The target is the bacterial Bkd operon transcriptional regulator.

Target sequence (its residues carry no prefix): MPISVFASIKLERQREEELERFNAAISRWPEVVDCYLMTGQRDYLLRIVVRDLHAYDRFLNEKLTRLDGVASIESSFALSQIKRSNQLPI

Starting antibody Fv (heavy chain H: and light chain L:, each numbered sequentially): VH: QVQLQESGPGLVKPSQTLSLTCSFSGFSLNNFGFGLGWIRQPSGKGLEWLAYIKIADSTGYNPSLKSRLTISKDTSKNQVSLKITSVTAADTAVYFCARHFELIFLYWGQGTLVTVSS VL: DIQMTQSTSSLSASVGDRVTITCRASQRIDRYLAWYQQKPGKAVKLLIYYASKLSSGVPSRFSGSGSGTDYTLTISSLQQEDFATYFCQQHYDNTATFGQGTKLEIK

Predicted complex (target, then binder):
């Protein structure tokens, strides 16, 4: 059963060139199912879907940490999905 | 491929400092949220966690042993070290290095036996 | 500090049996619980994390359950290679505490 990991990313610099390179890299990785540019002290929030914790470790080693300009990553595992809705509340 | 190899002195005299080294390969110390830790097992007994270190130099220690423990890393050598001061016979154990995420120990080394004896 | 109790230190069973190993925490640990398998001469192996999630390469006959303070590891049909010592471990409070282990022996 797959797991979701929410990764909060801080880049070393937020220039447009660095953002574009990050966006391009993320777009190529099927493990990344959601990617948001965030306000606040963190730059991106990713939802990463992998088979298990070992697969997350491999994804980090082989892909995410190999990007230039990543200053920090904070990982949080989703223990369960309490609610999911495809409709916007309007 | 993840590999972890513990090395230590084999035999240490009481009151000395025990130094252990974990050499690793197959992963980067740049994986935020992941780290290395040390666990020990006295002969015929259970497992006891000693310390962790995360990639950003965040450390944690077993509270009952904290005053005697120091964990450190050398990223240029792919090594993590543990020191235990003022050892006694109670410190005789097999010592394991393990890669962890939030103290879930994903990969374990084979362990190294350390005997504290006069 | 959080203590983990495995009330059974040794358990005898036969191949094909359903085996259940229990683990109790001294306070709520809210599924921050892992299970490990240890065999002589082998590296310790993570079986279950977050109480019920199966680690990569672990056979589907292994399962974990529980919440709050009470947790179980179940082997639905015991195989020859499953004779080992099993440990639970909490990681709720940025510390790790293991149960004392349950040795599973062939009957």
């Amino acid at each position: 059963m797959p797991i979701s990991v929410f990764a909060s990313i801080k880049l070393e610099r937020q220039r447009e060139e660095e953002l574009e390179r990050f966006n391009a890299a993320i777009s190529r990785w099927p493990e990344v199912v959601d990617c948001y540019l965030m306000t606040g002290q963190r730059d991106y929030l990713l939802r990463i879907v992998v088979r298990d914790l070992h697969a997350y470790d491999r994804f980090l080693n082989e892909k995410l940490t190999r990007l230039d300009g990543v200053a920090s990553i904070e990982s949080s595992f989703a223990l369960s999905q309490i609610k999911r809705s495809n409709q916007l509340p309007i | 491929q993840v590999q972890l190899q513990e090395s230590g002195p084999g035999l240490v005299k009481p009151s000395q400092t025990l130094s252990l080294t974990c050499s690793f390969s197959g992963f980067s110390l740049n994986n935020f949220g992941f780290g290395l830790g040390w666990i020990r097992q006295p002969s015929g007994k259970g497992l006891e966690w000693l310390a962790y270190i995360k990639i950003a130099d965040s450390t944690g220690y077993n509270p009952s042993l904290k005053s005697r423990l120091t964990i450190s890393k050398d990223t240029s050598k792919n090594q993590v070290s543990l020191k235990i001061t003022s050892v006694t016979a109670a410190d005789t154990a097999v010592y394991f290095c393990a890669r962890h995420f939030e103290l879930i120990f994903l990969y374990w080394g084979q362990g190294t036996l350390v005997t504290v004896s006069s | 500090d959080i203590q983990m109790t495995q009330s059974t230190s040794s358990l005898s069973a036969s191949v094909g049996d359903r085996v259940t190993i229990t683990c109790r925490a001294s306070q709520r640990i809210d599924r921050y619980l892992a299970w490990y398998q240890q065999k002589p001469g082998k590296a310790v192996k993570l079986l279950i994390y977050y109480a019920s999630k199966l680690s990569s390469g672990v056979p589907s006959r292994f399962s974990g359950s529980g919440s709050g303070t009470d947790y179980t590891l179940t082997i639905s049909s015991l195989q020859q290679e499953d004779f080992a010592t099993y440990f639970c471990q909490q990681h709720y409070d940025n510390t790790a505490t293991f149960g004392q282990g349950t040795k599973l022996e062939i009957k």

All structures and binding effects here are computed rather than measured, so they may be mistaken.

## Mutant 1

Problem: Going by the predictions, would I regret ordering L:Tyr32Leu with L:Lys53Arg?

Solution: Not really; predicted binding is about the same. CDR-L1 trades an aromatic ring for a branched hydrophobic side chain, and CDR-L2 keeps its positive charge. Neither this mutant nor the starting design docks reliably, so there are no contacts to compare. The start remains the parent sequence.

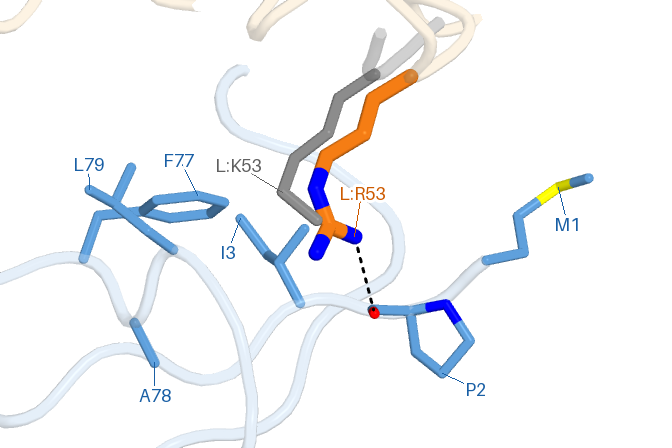
L:Lys53Arg near target Ile3, Phe77 and Leu79, with the old side chain gray, the new one orange and target residues blue. These views use one predicted model apiece and draw its polar contacts as dashes; the discussion ignores those that don't recur across predictions.

## Mutant 2

Problem: How does the variant with H:Phe101Met and H:Leu106Val bind compared with the parent sequence?

Solution: It is predicted to bind more weakly and is dropped. CDR-H3 loses a ring at one position and gets a shorter side chain at another. Either swap could cost hydrophobic surface, but no dependable pose shows which matters.

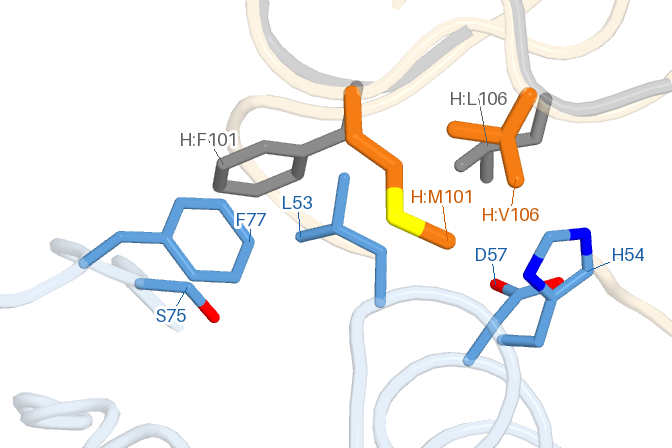
H:Phe101Met and H:Leu106Val with target Leu53, His54, Asp57, Ser75 and Phe77.

## Mutant 3

Problem: Do H:Leu106Asn and L:Leu54Ile make the binder less effective?

Solution: Yes, it is modelled as less effective, and neither swap is kept. Asparagine puts a polar amide in place of a hydrophobic CDR-H3 side chain, while the CDR-L2 swap only moves a branch. With the docking unresolved, contacts cannot explain the loss.

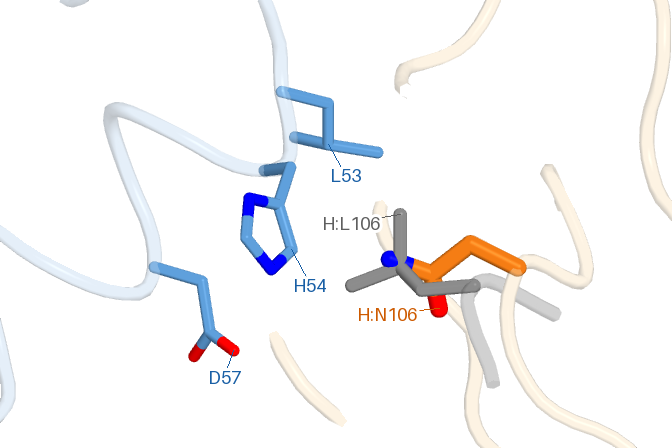
H:Leu106Asn beside target Leu53, His54 and Asp57.

## Mutant 4

Problem: What's the likely effect of H:Ser28Asp with H:Leu106Ala?

Solution: A loss in binding is predicted, so the parent sequence stays. CDR-H1 gains a negative charge and H:Leu106 shrinks to a methyl group. The pose is still uncertain, and either swap could be responsible.

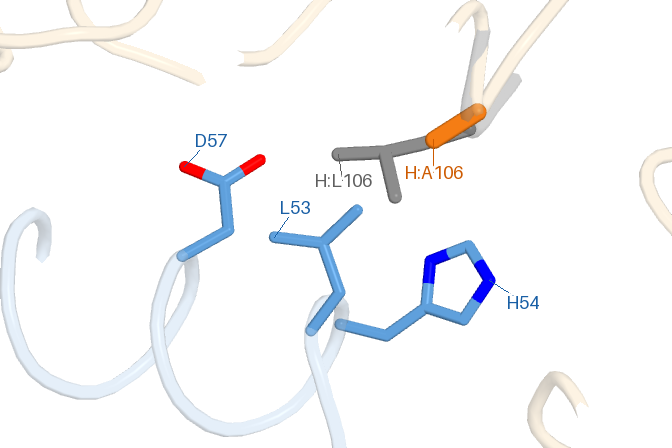
H:Leu106Ala beside target Leu53, His54 and Asp57.

## Mutant 5

Problem: Is H:Leu106Ile something I'd regret ordering, binding-wise?

Solution: Probably; predicted binding gets worse, and leucine stays. Isoleucine matches leucine in size but branches closer to the backbone. There is no trustworthy pose to inspect, yet this lone swap suggests that shape matters here as well as hydrophobicity.

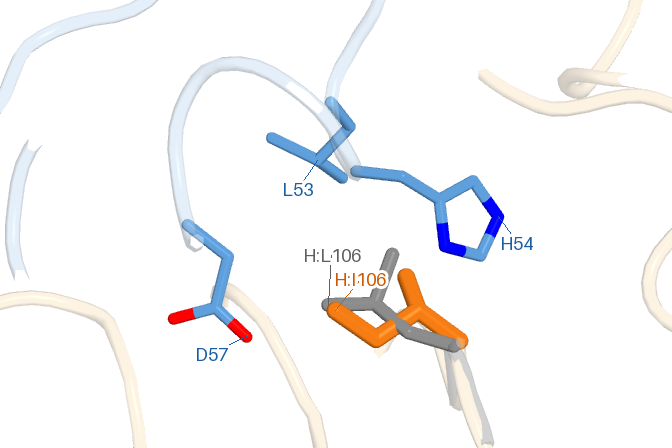
H:Leu106Ile beside target Leu53, His54 and Asp57.

## Mutant 6

Problem: How does the variant with L:Tyr32Met and L:Ser56Asn compare with the parent sequence?

Solution: It is expected to bind about as well and is not adopted. A flexible side chain replaces the CDR-L1 ring, and CDR-L2 exchanges a hydroxyl for a short amide. The antibody still has no settled position on the target.

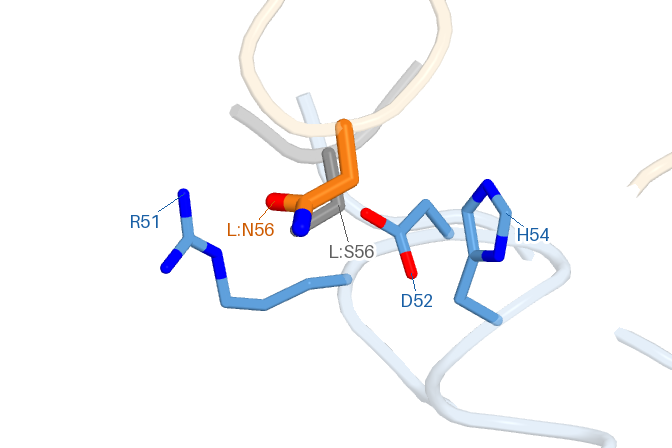
L:Ser56Asn near target Arg51, Asp52 and His54.

## Mutant 7

Problem: Does L:Asp30Asn render the binder less effective?

Solution: No; it is computed to be about equally effective. The swap removes a CDR-L1 charge while preserving shape, so that charge seems unimportant at this stage. Docking remains uncertain and the parent sequence is unchanged.

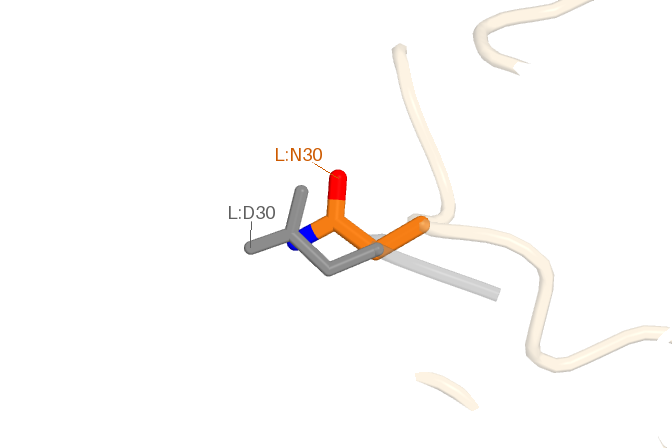
L:Asp30Asn, with no target residue close enough to be drawn.

## Mutant 8

Problem: What's the likely effect of H:Tyr107Thr?

Solution: Likely a loss in predicted binding, so tyrosine is retained. Threonine still offers a hydroxyl but has no ring. This hints that the end of CDR-H3 benefits from an aromatic surface, though no reliable pose confirms it.

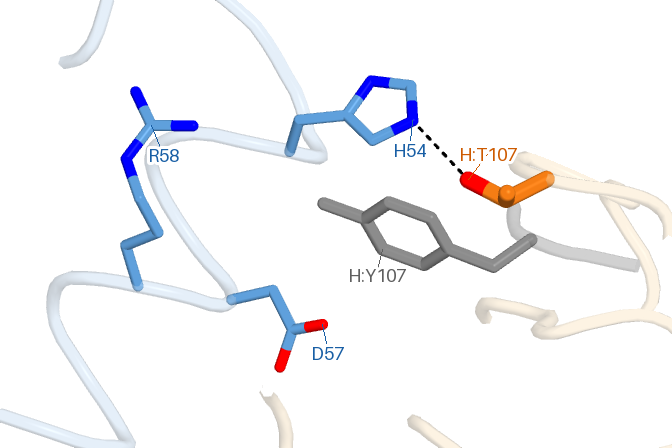
H:Tyr107Thr near target His54, Asp57 and Arg58.

## Mutant 9

Problem: Would I regret ordering H:Phe27Ser with L:Lys53Tyr?

Solution: No, predicted binding improves greatly, and this becomes the parent sequence. The complex now has a well-defined pose. In CDR-L2, L:Tyr53 lies against target Ile3, Phe77 and Leu79 and hydrogen-bonds to the Leu79 backbone. In CDR-H1, H:Ser27 hydrogen-bonds to target Asp57.

A ring with a polar tip plausibly suits the hydrophobic patch better than a charged lysine does, although this pair alone cannot divide the credit.

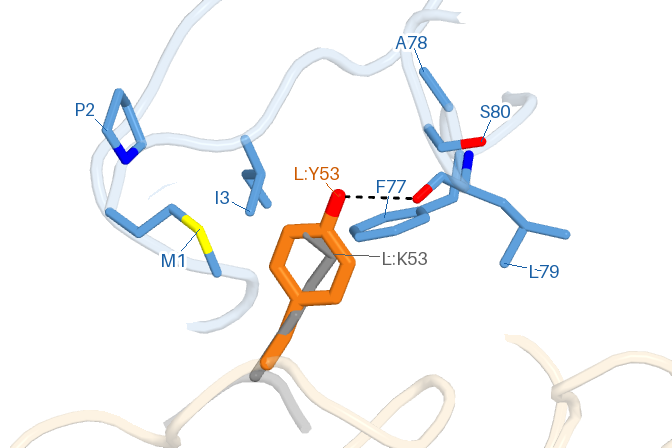
L:Lys53Tyr with target Met1, Ile3, Phe77 and Leu79.

## Mutant 10

Problem: How does the variant with H:Phe32Leu and L:Tyr53Lys bind relative to the parent sequence?

Solution: It is predicted to bind far more weakly and is discarded. In the parent sequence, H:Phe32 of CDR-H1 rests on target strand residues Ser72 and Ile73, while L:Tyr53 covers the Phe77 patch. With both rings gone, the defined pose disappears, even though H:Ser27 is still present.

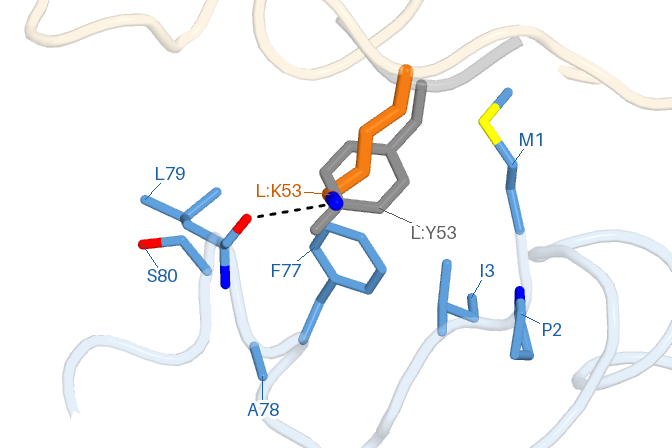
L:Tyr53Lys with target Met1, Ile3, Phe77 and Leu79.

## Mutant 11

Problem: Do H:Ser27Phe and H:Asn31Ser leave the binder less effective?

Solution: Yes, less effective by prediction, so the parent sequence stands. H:Asn31 hydrogen-bonds to both the side chain and backbone of target Asp57 and sits against Leu60 and Asn61. The shorter serine only grazes Asn61 and Thr65. H:Phe27 also gives up a bond to Asp57 and just brushes Asn61. A looser hold on this helix probably outweighs a new contact between H:Phe32 and target Ala71.

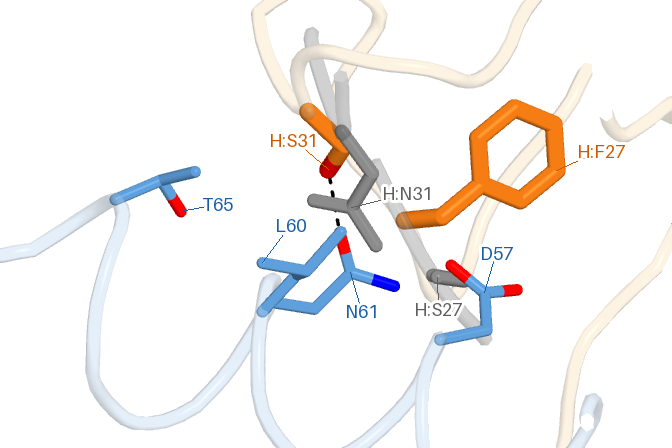
H:Asn31Ser and H:Ser27Phe with target Asp57, Leu60, Asn61 and Thr65.

## Mutant 12

Problem: What should I expect from H:Leu106Tyr with L:Tyr49Pro?

Solution: A large loss in modelled binding; both swaps are dropped. H:Leu106 nestles against target Leu53 and His54, and the framework residue L:Tyr49 meets Leu53 and Phe77. The mutant no longer docks convincingly. Tyrosine may crowd the leucine's site, while proline removes a ring and may distort the backbone leading into CDR-L2.

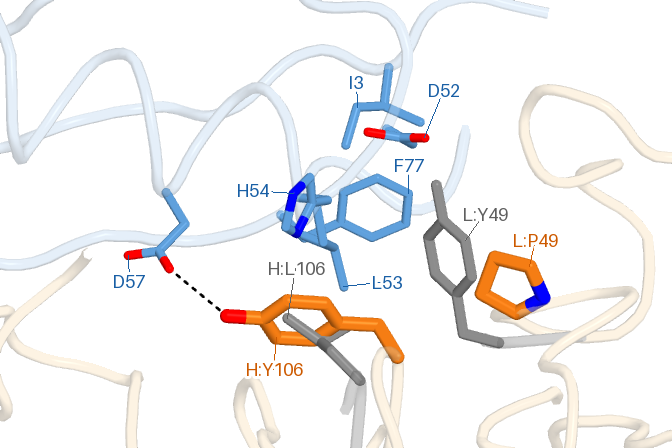
H:Leu106Tyr and L:Tyr49Pro with target Leu53, His54, Asp57 and Phe77.

## Mutant 13

Problem: Is H:Ser27Phe with H:Phe32Leu an order I'd regret?

Solution: Probably; computed binding worsens, and the pair is not kept. H:Leu32 still reaches target Ile73 but loses Ser72, and H:Phe27 trades the Asp57 bond for a faint touch on Asn61. Hydrogen bonds also vanish between the H:Ser28 backbone and Asn61, and between H:Asn31 and the Asp57 backbone. L:Tyr49 gains one to the target's Leu53 backbone, apparently too little to offset the CDR-H1 losses.

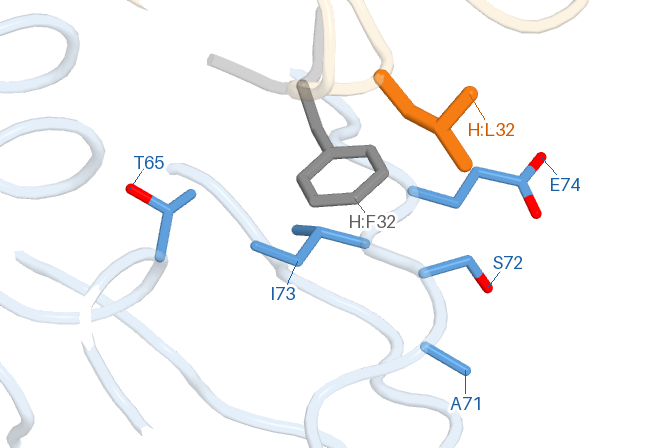
H:Phe32Leu near target Ala71, Ser72 and Ile73.

## Mutant 14

Problem: How does the variant with H:Ser27Phe and L:Asp30Ser bind compared with the parent sequence?

Solution: It is predicted to bind much like the parent sequence, which stays. Light-chain position 30 only skims target Leu79 with either side chain. H:Phe27 loses the hydrogen bond to Asp57 and makes glancing contact with Asp57 and Asn61. That bond therefore looks dispensable, pointing to the swaps at H:Asn31 and H:Phe32 as the likelier costs in mutants 11 and 13.

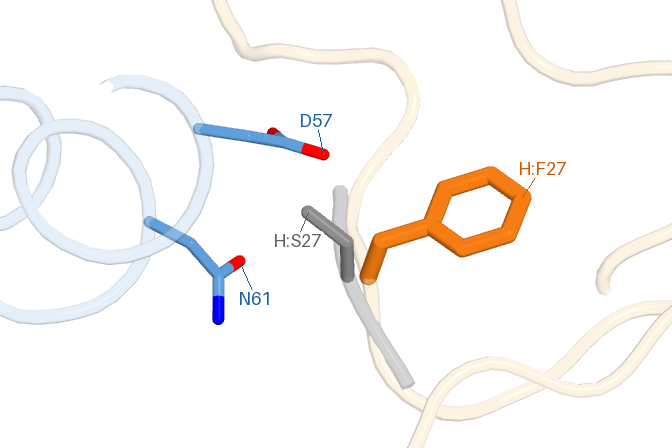
H:Ser27Phe near target Asp57 and Asn61.

## Mutant 15

Problem: Does L:Ser56Gln render the binder less effective?

Solution: No, it is predicted to be more effective, and the swap joins the parent sequence. Serine at this CDR-L2 position hydrogen-bonds to target Asp52. Glutamine instead lies along His54 and bonds to Arg58, and L:Tyr49 gains a bond to the Leu53 backbone. The longer side chain seems to let one residue provide both packing and a polar contact on the target helix.

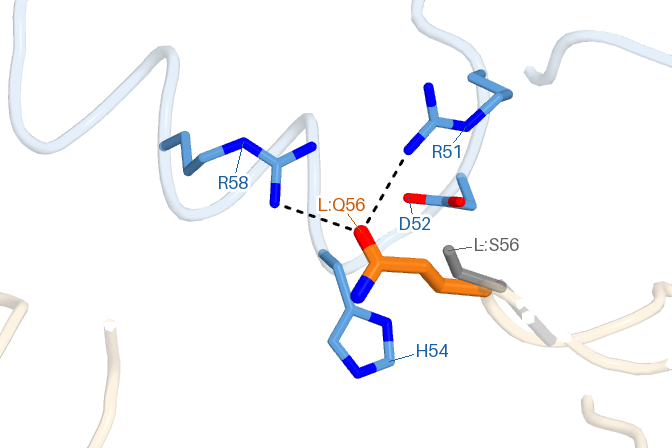
L:Ser56Gln with target Asp52, His54 and Arg58.

## Mutant 16

Problem: What's the likely effect of L:Tyr53Val with L:Ser55Gln?

Solution: A large loss in binding is predicted, so neither is carried forward. The pose becomes uncertain again. Valine is hydrophobic, but probably too short to span target Ile3, Phe77 and Leu79, and it has no hydroxyl for the Leu79 backbone. L:Ser55 scarcely reaches His54, though a bulkier glutamine there could also contribute to the loss.

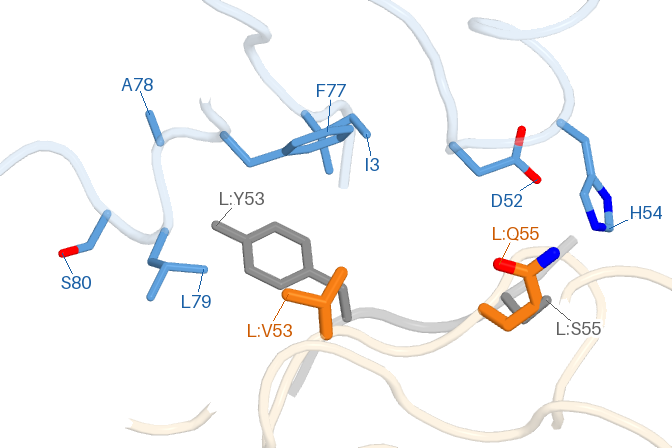
L:Tyr53Val and L:Ser55Gln with target Ile3, His54, Phe77 and Leu79.

## Mutant 17

Problem: Would I regret ordering H:Ser27Phe with H:Glu102Gln?

Solution: No, predicted binding improves, and both swaps are kept. H:Glu102 in CDR-H3 has no steady target partner, whereas glutamine hydrogen-bonds to the backbone of target Ser75. Its amide can donate a hydrogen bond, which a charged glutamate cannot. H:Phe27 again loses the Asp57 bond and only grazes Asn61.

Elsewhere, H:Asn31 gains a bond to Asn61 as the H:Ser28 backbone loses one, H:Phe32 reaches Ala71, and H:Arg99 settles against Asp57. Since no other pairing with H:Ser27Phe helps, glutamine is the likelier cause, though it is not tested alone.

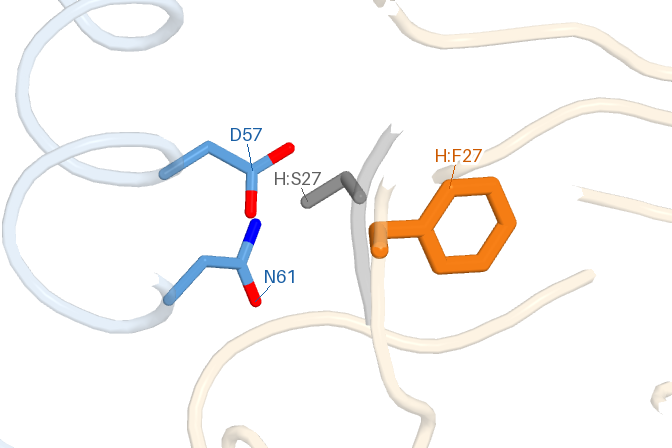
H:Ser27Phe beside target Asp57 and Asn61.

## The resulting design

Mutant 17 is the best overall, with a confidently modelled interface and far better predicted binding than the start. Because H:Phe27 is restored, it differs from the start only by L:Lys53Tyr, L:Ser56Gln and H:Glu102Gln.

Final sequence: VH: QVQLQESGPGLVKPSQTLSLTCSFSGFSLNNFGFGLGWIRQPSGKGLEWLAYIKIADSTGYNPSLKSRLTISKDTSKNQVSLKITSVTAADTAVYFCARHFQLIFLYWGQGTLVTVSS VL: DIQMTQSTSSLSASVGDRVTITCRASQRIDRYLAWYQQKPGKAVKLLIYYASYLSQGVPSRFSGSGSGTDYTLTISSLQQEDFATYFCQQHYDNTATFGQGTKLEIK

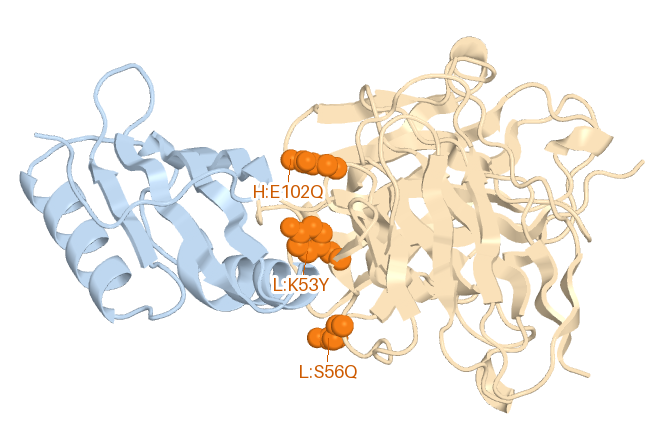
The whole final complex, with the target pale blue, the binder pale orange and side chains that differ from the start as orange spheres.

## What this target wants

The predictions favor aromatic cover for the hydrophobic patch around target Phe77. In the final design, L:Tyr53 contacts Met1, Ile3 and Phe77 and bonds to the Leu79 backbone. L:Tyr49 and L:Tyr50 also meet Phe77, while L:Arg31 holds Leu79.

Along the target's helical face, they favor hydrophobic packing edged by polar contacts. H:Phe101, H:Ile104 and H:Leu106 gather around Leu53, H:Tyr107 meets His54, and H:Phe34 covers Tyr56, Asp57 and Leu60. H:Arg99 forms a salt bridge with Asp57. Neutral amides supply hydrogen bonds, from H:Asn31 to Asp57 and Asn61 and from L:Gln56 to Arg58. On the strands, the preferred partners are the H:Phe32 ring across Ala71 to Ile73 and the H:Gln102 amide at Ser75.

The predictions argue against replacing H:Leu106, even with isoleucine, or reducing H:Tyr107 to threonine. Paired swaps also caution against lysine or valine in place of L:Tyr53, proline in place of L:Tyr49, and smaller side chains at H:Asn31, H:Phe32 or H:Phe101. Heavy-chain position 27 and light-chain position 30 appear more forgiving.